# Mutating a nanobody against a bacterial iron-only hydrogenase system regulator

The site on this bacterial iron-only hydrogenase system regulator poses a mixed chemical problem. Its helices present aromatic and aliphatic side chains among charged ones, beside a polar N-terminal loop, so a binder must cover nonpolar surface without stranding polar groups. All structures and outcomes here are model predictions, not measurements.

Target sequence: MDKENSRIAVIGIIIENREMAGRVNELLHQYSEFIIGRMGIPYEKKQVNIISVVLDAPSDVISALAGKMGRLPGVSSKAIYSRESSSEKTRGKEKGTEGDSQDGK

Starting nanobody: EVQLVESGGGLVQPGGSLRLSCAASGRTISTYAMGWFRQAPGQEREFVALITSSGGATDYSDSAKGRFTISRDNAKNTVYLQMNSLKPEDTGVYFCAAYSRSLGKYSYWGQGTQVTVSS

Numbering runs sequentially along each chain, not by an antibody scheme. Mutations are always in the nanobody, and each design is compared with its parent, the best design up to that point.

## 1. Position 99

Tyrosine 99 to valine removes a CDR3 ring that rests against target Phe34 and Pro58. The design ranks lower. The model cannot place it reliably, probably because valine is too short to cover this nonpolar patch.

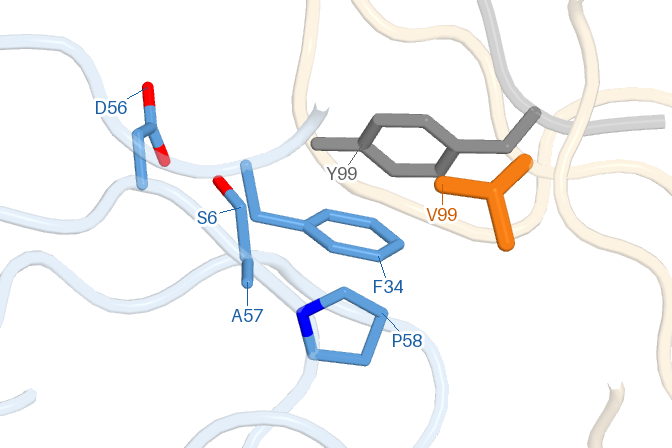
Tyrosine 99 to valine near target Phe34 and Pro58, with the old side chain gray, the new one orange and target residues blue. Dashes in these pictures mark polar contacts in a single prediction; the text follows the consensus of the predictions, so the two can differ.

## 2. Positions 101 and 108

Arginine 101 to valine accompanies tyrosine 108 to alanine. In CDR3, Arg101 lies against target Glu33, while Tyr108 grazes target Asp100 and Asp103. This pair is far inferior by the score. Its binding geometry is uncertain; losing a positive charge beside Glu33 may hurt, but neither mutation is tested alone.

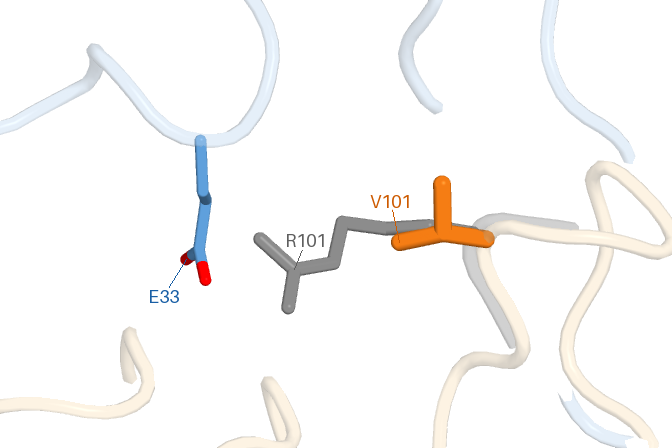
Arginine 101 to valine near target Glu33, overlaid on the parent pose.

## 3. Positions 53 and 105

Serine 53 to tryptophan is paired with lysine 105 to proline. Ser53 in CDR2 hydrogen-bonds to target Glu33 through both backbone and side chain, and Lys105 in CDR3 contacts target Asn5. The combination is computed to be unfavorable. No dependable pose emerges. Tryptophan removes the bonding hydroxyl and proline restricts the loop, so either could be responsible.

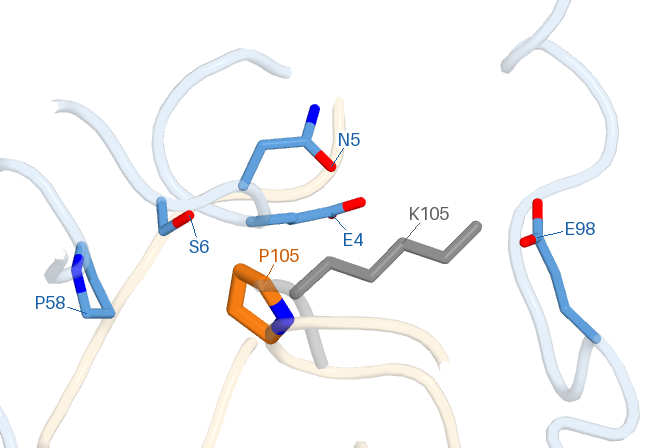
Lysine 105 to proline near target Glu4, Asn5 and Ser6, overlaid on the parent pose.

## 4. Positions 103 and 105

Leucine 103 to asparagine and lysine 105 to glycine alter CDR3. Leu103 has no lasting target contact, whereas Lys105 leans on target Asn5. The result ranks below the parent, with its placement unresolved. Glycine may surrender the Asn5 contact and loosen the loop, although asparagine could also contribute.

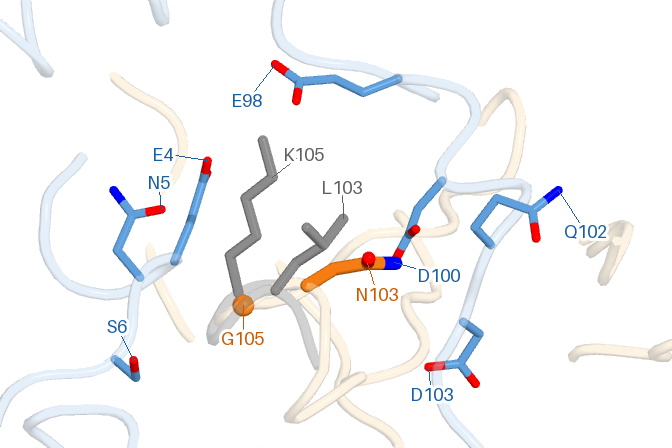
Lysine 105 to glycine and leucine 103 to asparagine near target Asn5 and Asp103, overlaid on the parent pose.

## 5. Positions 33 and 103

Alanine 33 to isoleucine comes with leucine 103 to isoleucine. Ala33 in CDR1 just brushes target Glu33 and Phe34, and Leu103 has no regular partner. By the score, the design is inferior. Its pose is unsettled, perhaps because a branched side chain crowds position 33, though the two mutations cannot be separated.

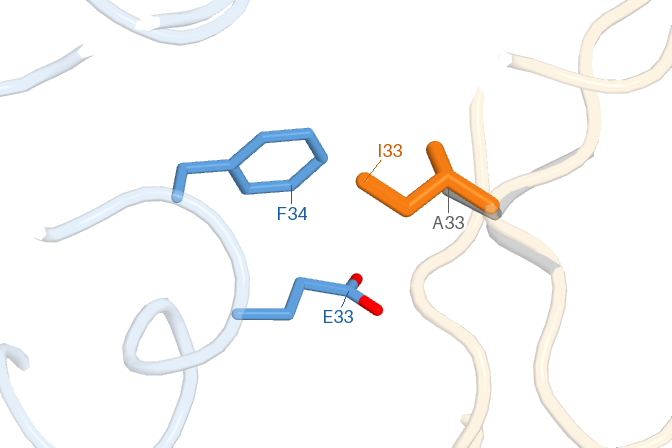
Alanine 33 to isoleucine near target Glu33 and Phe34, overlaid on the parent pose.

## 6. Positions 102 and 104

Serine 102 to arginine joins glycine 104 to alanine in CDR3. Ser102 skims target Gln102 and Asp103, while Gly104 hydrogen-bonds to target Ser6, including backbone to backbone. The ranking is essentially unchanged, and the parent stays. Arg102 finds no stable partner, and Ala104 keeps a bond to Ser6 but loses the backbone pairing. The loop appears to tolerate this without benefit.

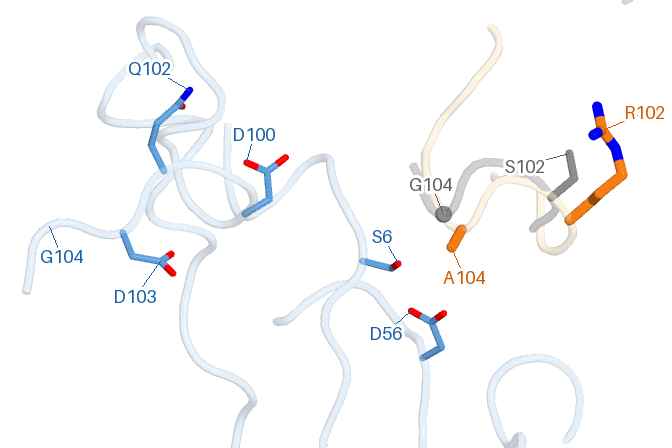
Glycine 104 to alanine and serine 102 to arginine near target Ser6, Gln102 and Asp103.

## 7. Positions 101 and 106

Arginine 101 to phenylalanine is combined with tyrosine 106 to proline. Arg101 contacts target Glu33; Tyr106 in CDR3 lies against target Glu4 and Pro58 and pairs with the Glu4 backbone. The design ranks far lower and cannot be positioned with confidence. Proline lacks both the aromatic ring and the backbone NH, and the charge near Glu33 is gone again, so both mutations plausibly contribute.

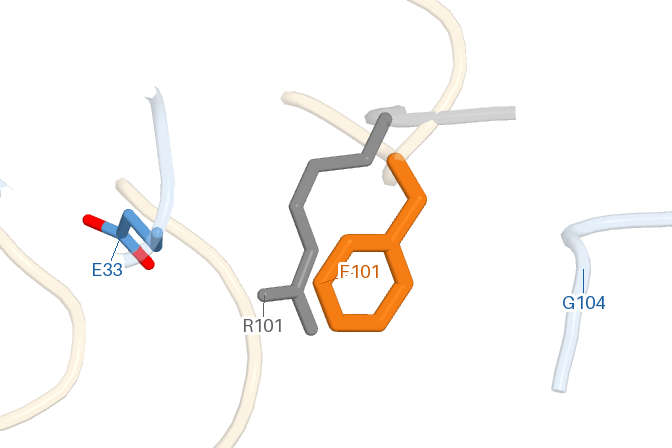
Arginine 101 to phenylalanine near target Glu33, overlaid on the parent pose.

## 8. Position 33

Alanine 33 to tryptophan greatly enlarges a side chain in marginal contact with target Glu33 and Phe34. The mutation is computed to be strongly unfavorable. The model finds no convincing arrangement, suggesting that there is little room here, consistent with the isoleucine design.

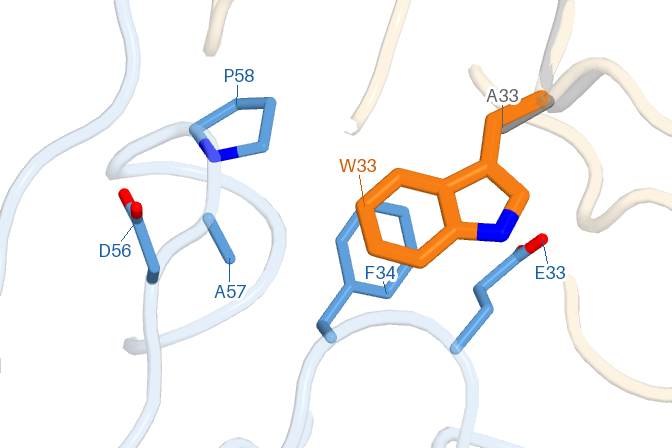
Alanine 33 to tryptophan near target Glu33, Phe34 and Pro58, overlaid on the parent pose.

## 9. Positions 56 and 57

Glycine 56 to aspartate and alanine 57 to phenylalanine modify CDR2, where Gly56 grazes target Gln30 and Ala57 sits against target Tyr31. Together they rank lower. The pose is indeterminate; added charge, added bulk or both may disturb the close approach to this helix.

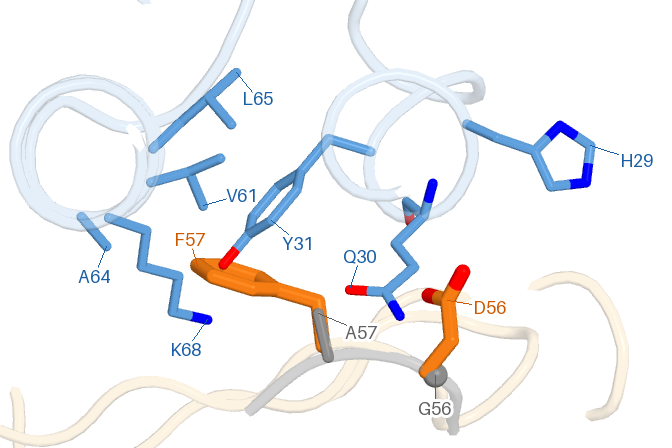
Alanine 57 to phenylalanine and glycine 56 to aspartate near target Gln30 and Tyr31, overlaid on the parent pose.

## 10. Positions 53 and 102

Serine 53 to phenylalanine is made alongside serine 102 to asparagine. Ser53 hydrogen-bonds to target Glu33, and Ser102 only skims target Gln102 and Asp103. The design is inferior by the score, and its orientation is uncertain. Since position 102 accepted arginine in design 6, losing the Ser53 hydroxyl is the likelier cause.

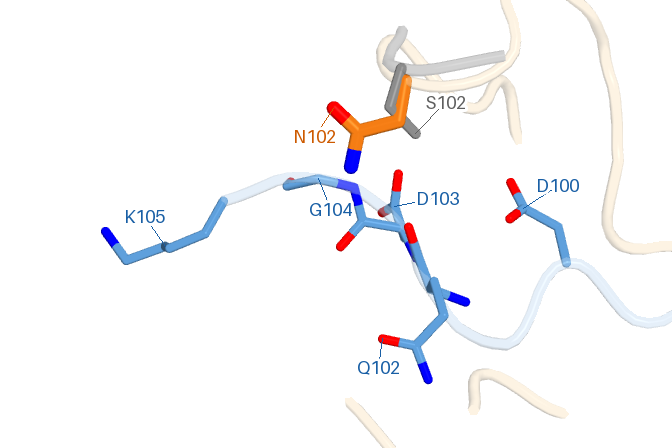
Serine 102 to asparagine near target Gln102 and Asp103, overlaid on the parent pose.

## 11. Positions 100 and 108

Serine 100 to tyrosine and tyrosine 108 to arginine change two CDR3 residues facing the target's C-terminal tail. Ser100 hydrogen-bonds to target Asp103, and Tyr108 brushes target Asp100 and Asp103. The design ranks about level with the parent, which is retained. In a shifted pose, Tyr100 contacts target Glu98 and Arg108 forms a salt bridge with it, while nanobody Thr31, Tyr32 and Tyr99 gain contacts with target Gln102. This polar tail is probably flexible, so new contacts there may be worth little.

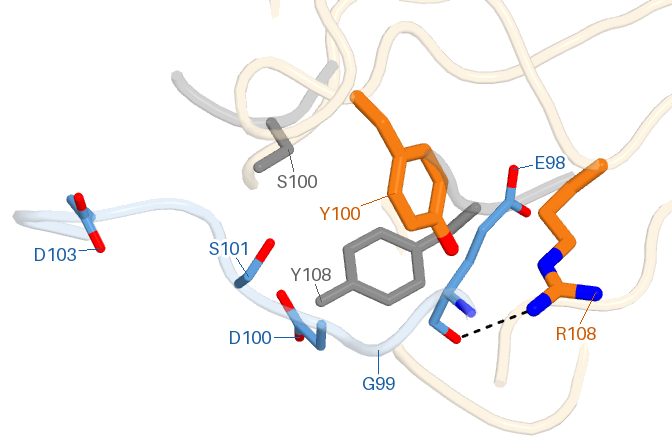
Serine 100 to tyrosine and tyrosine 108 to arginine near target Glu98, Asp100 and Asp103.

## 12. Positions 56 and 58

Glycine 56 to alanine is coupled with threonine 58 to alanine in CDR2. Gly56 lightly meets target Gln30, and the Thr58 backbone hydrogen-bonds to target Lys68. This design is superior by the score and becomes the parent. The pose shifts, Ala56 settles against Gln30, and Ala58 keeps the Lys68 bond, which needs no side chain. A small, uncharged methyl may fill a gap at position 56, though either mutation could account for the gain.

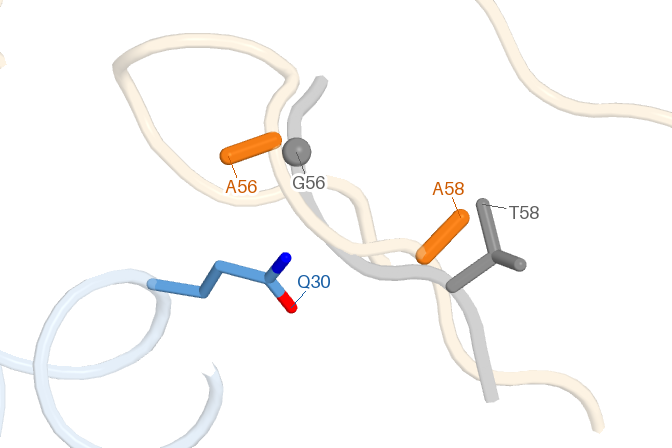
Threonine 58 to alanine and glycine 56 to alanine, with target Gln30.

## 13. Position 99

Tyrosine 99 to phenylalanine removes the hydroxyl from the ring that contacts target Phe34 and Pro58. The mutation is computed to be favorable and is carried forward. With a shift in pose, Phe99 keeps both contacts and adds target Ser6. Read with the valine design, this suggests that the patch needs the ring, while the hydroxyl may be costly to bury.

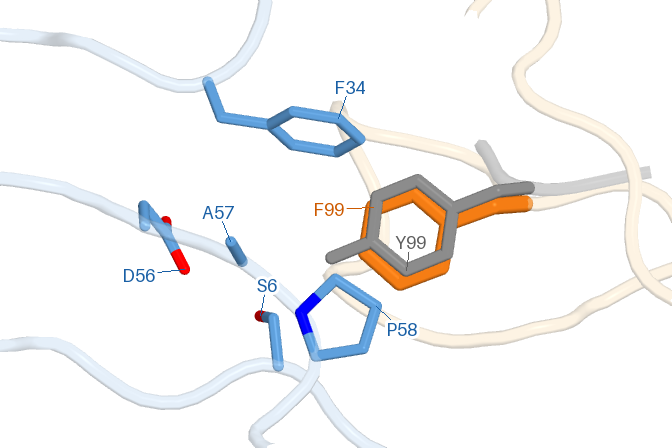
Tyrosine 99 to phenylalanine near target Ser6, Phe34 and Pro58.

## 14. Positions 33 and 104

Alanine 33 to tryptophan is now paired with glycine 104 to serine. Ala33 borders target Glu33 and Phe34, and Gly104 hydrogen-bonds to target Ser6. The design ranks far below its parent. It adopts a different pose, with Trp33 against target Arg71 and Pro73, and Ser104 grazing target Glu16, Asn17 and Gly74. Tryptophan alone was strongly unfavorable in design 8, so it probably drives the displacement.

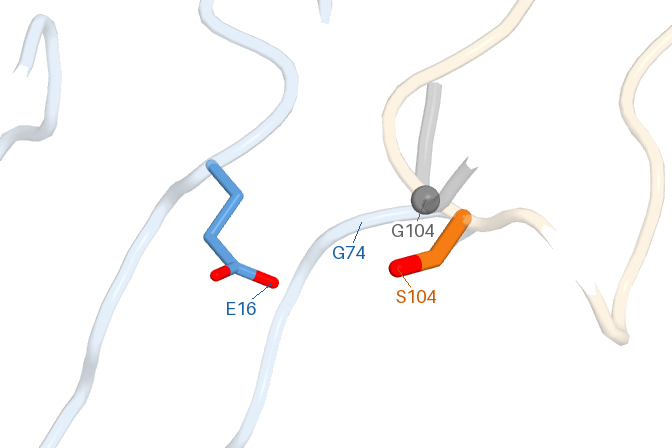
Glycine 104 to serine near target Glu16 and Gly74, with the parent overlaid on the new pose.

## 15. Positions 52 and 53

Threonine 52 to aspartate accompanies serine 53 to tryptophan. Thr52 in CDR2 lightly touches target Gln30, Glu33 and Phe34, and Ser53 hydrogen-bonds to Glu33. By the score, the pair is far inferior. No reliable complex is predicted. Aspartate may repel Glu33, compounding the loss of the serine hydroxyl.

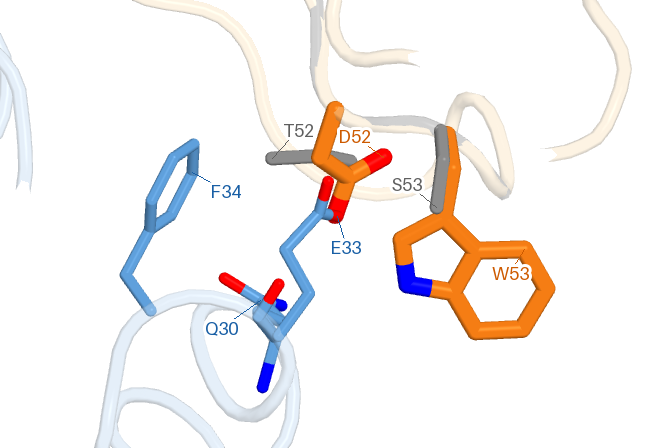
Serine 53 to tryptophan and threonine 52 to aspartate near target Gln30, Glu33 and Phe34, overlaid on the parent pose.

## 16. Positions 103 and 107

Leucine 103 to arginine and serine 107 to aspartate replace two CDR3 residues without persistent target contacts. The design ranks higher, and both mutations are kept. Neither new residue engages the target steadily, and nanobody Tyr106 loses its backbone pairing with target Glu4. The contacts do not explain the gain.

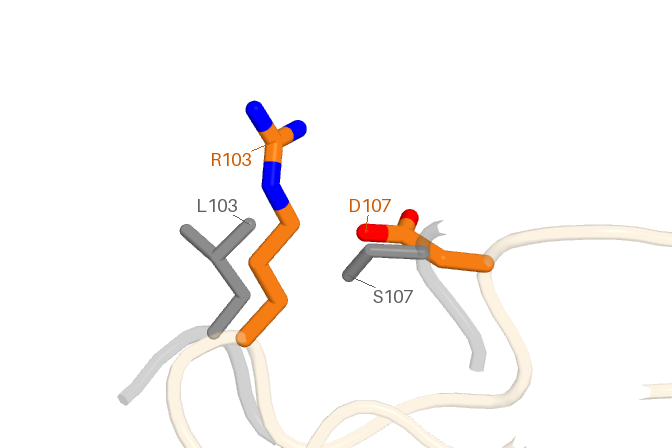
Leucine 103 to arginine and serine 107 to aspartate, with no target residue close enough to draw.

## What the target asks of a binder

Design 16 is the best overall, carrying Ala56, Ala58, Phe99, Arg103 and Asp107. It ranks far higher than the starting nanobody, and its interface is predicted with confidence.

Final nanobody: EVQLVESGGGLVQPGGSLRLSCAASGRTISTYAMGWFRQAPGQEREFVALITSSGAAADYSDSAKGRFTISRDNAKNTVYLQMNSLKPEDTGVYFCAAFSRSRGKYDYWGQGTQVTVSS

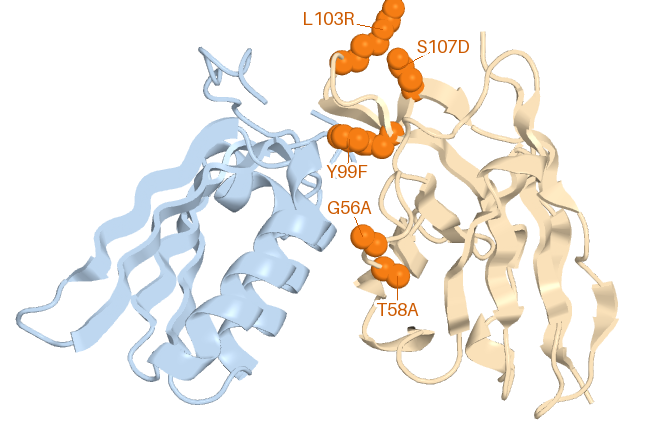
The final complex, with the target pale blue, the nanobody pale orange and side chains that differ from the start as orange spheres.

The predictions favor a nonpolar aromatic ring at nanobody position 99, against target Phe34 and Pro58. Target Glu33 appears best served by the Ser53 hydroxyl and by Arg101, which also hydrogen-bonds to its backbone in the final model, though neither was mutated alone. Small residues at 56 to 58 suit the approach to target Gln30, Tyr31 and Lys68. Along the target's N-terminal loop, the Gly104 backbone pairs with Ser6, Lys105 meets Asn5, and Tyr106 covers Glu4 as well as Pro58.

Other contacts persist but were never varied. Nanobody Asp59 hydrogen-bonds to target Tyr31 and forms a salt bridge with Lys68; Phe47 and Leu50 meet target Asp60 and Val61; and Phe37, Arg45 and Trp109 surround target Glu4.

The predictions argue most clearly against bulk at nanobody position 33 and against losing the ring at 99. On evidence from paired mutations, they also disfavor aromatics at 53 or 57, nonpolar residues at 101, aspartate at 52 or 56, proline at 105 or 106, and glycine at 105. Added contacts with the target's C-terminal tail bring no computed advantage.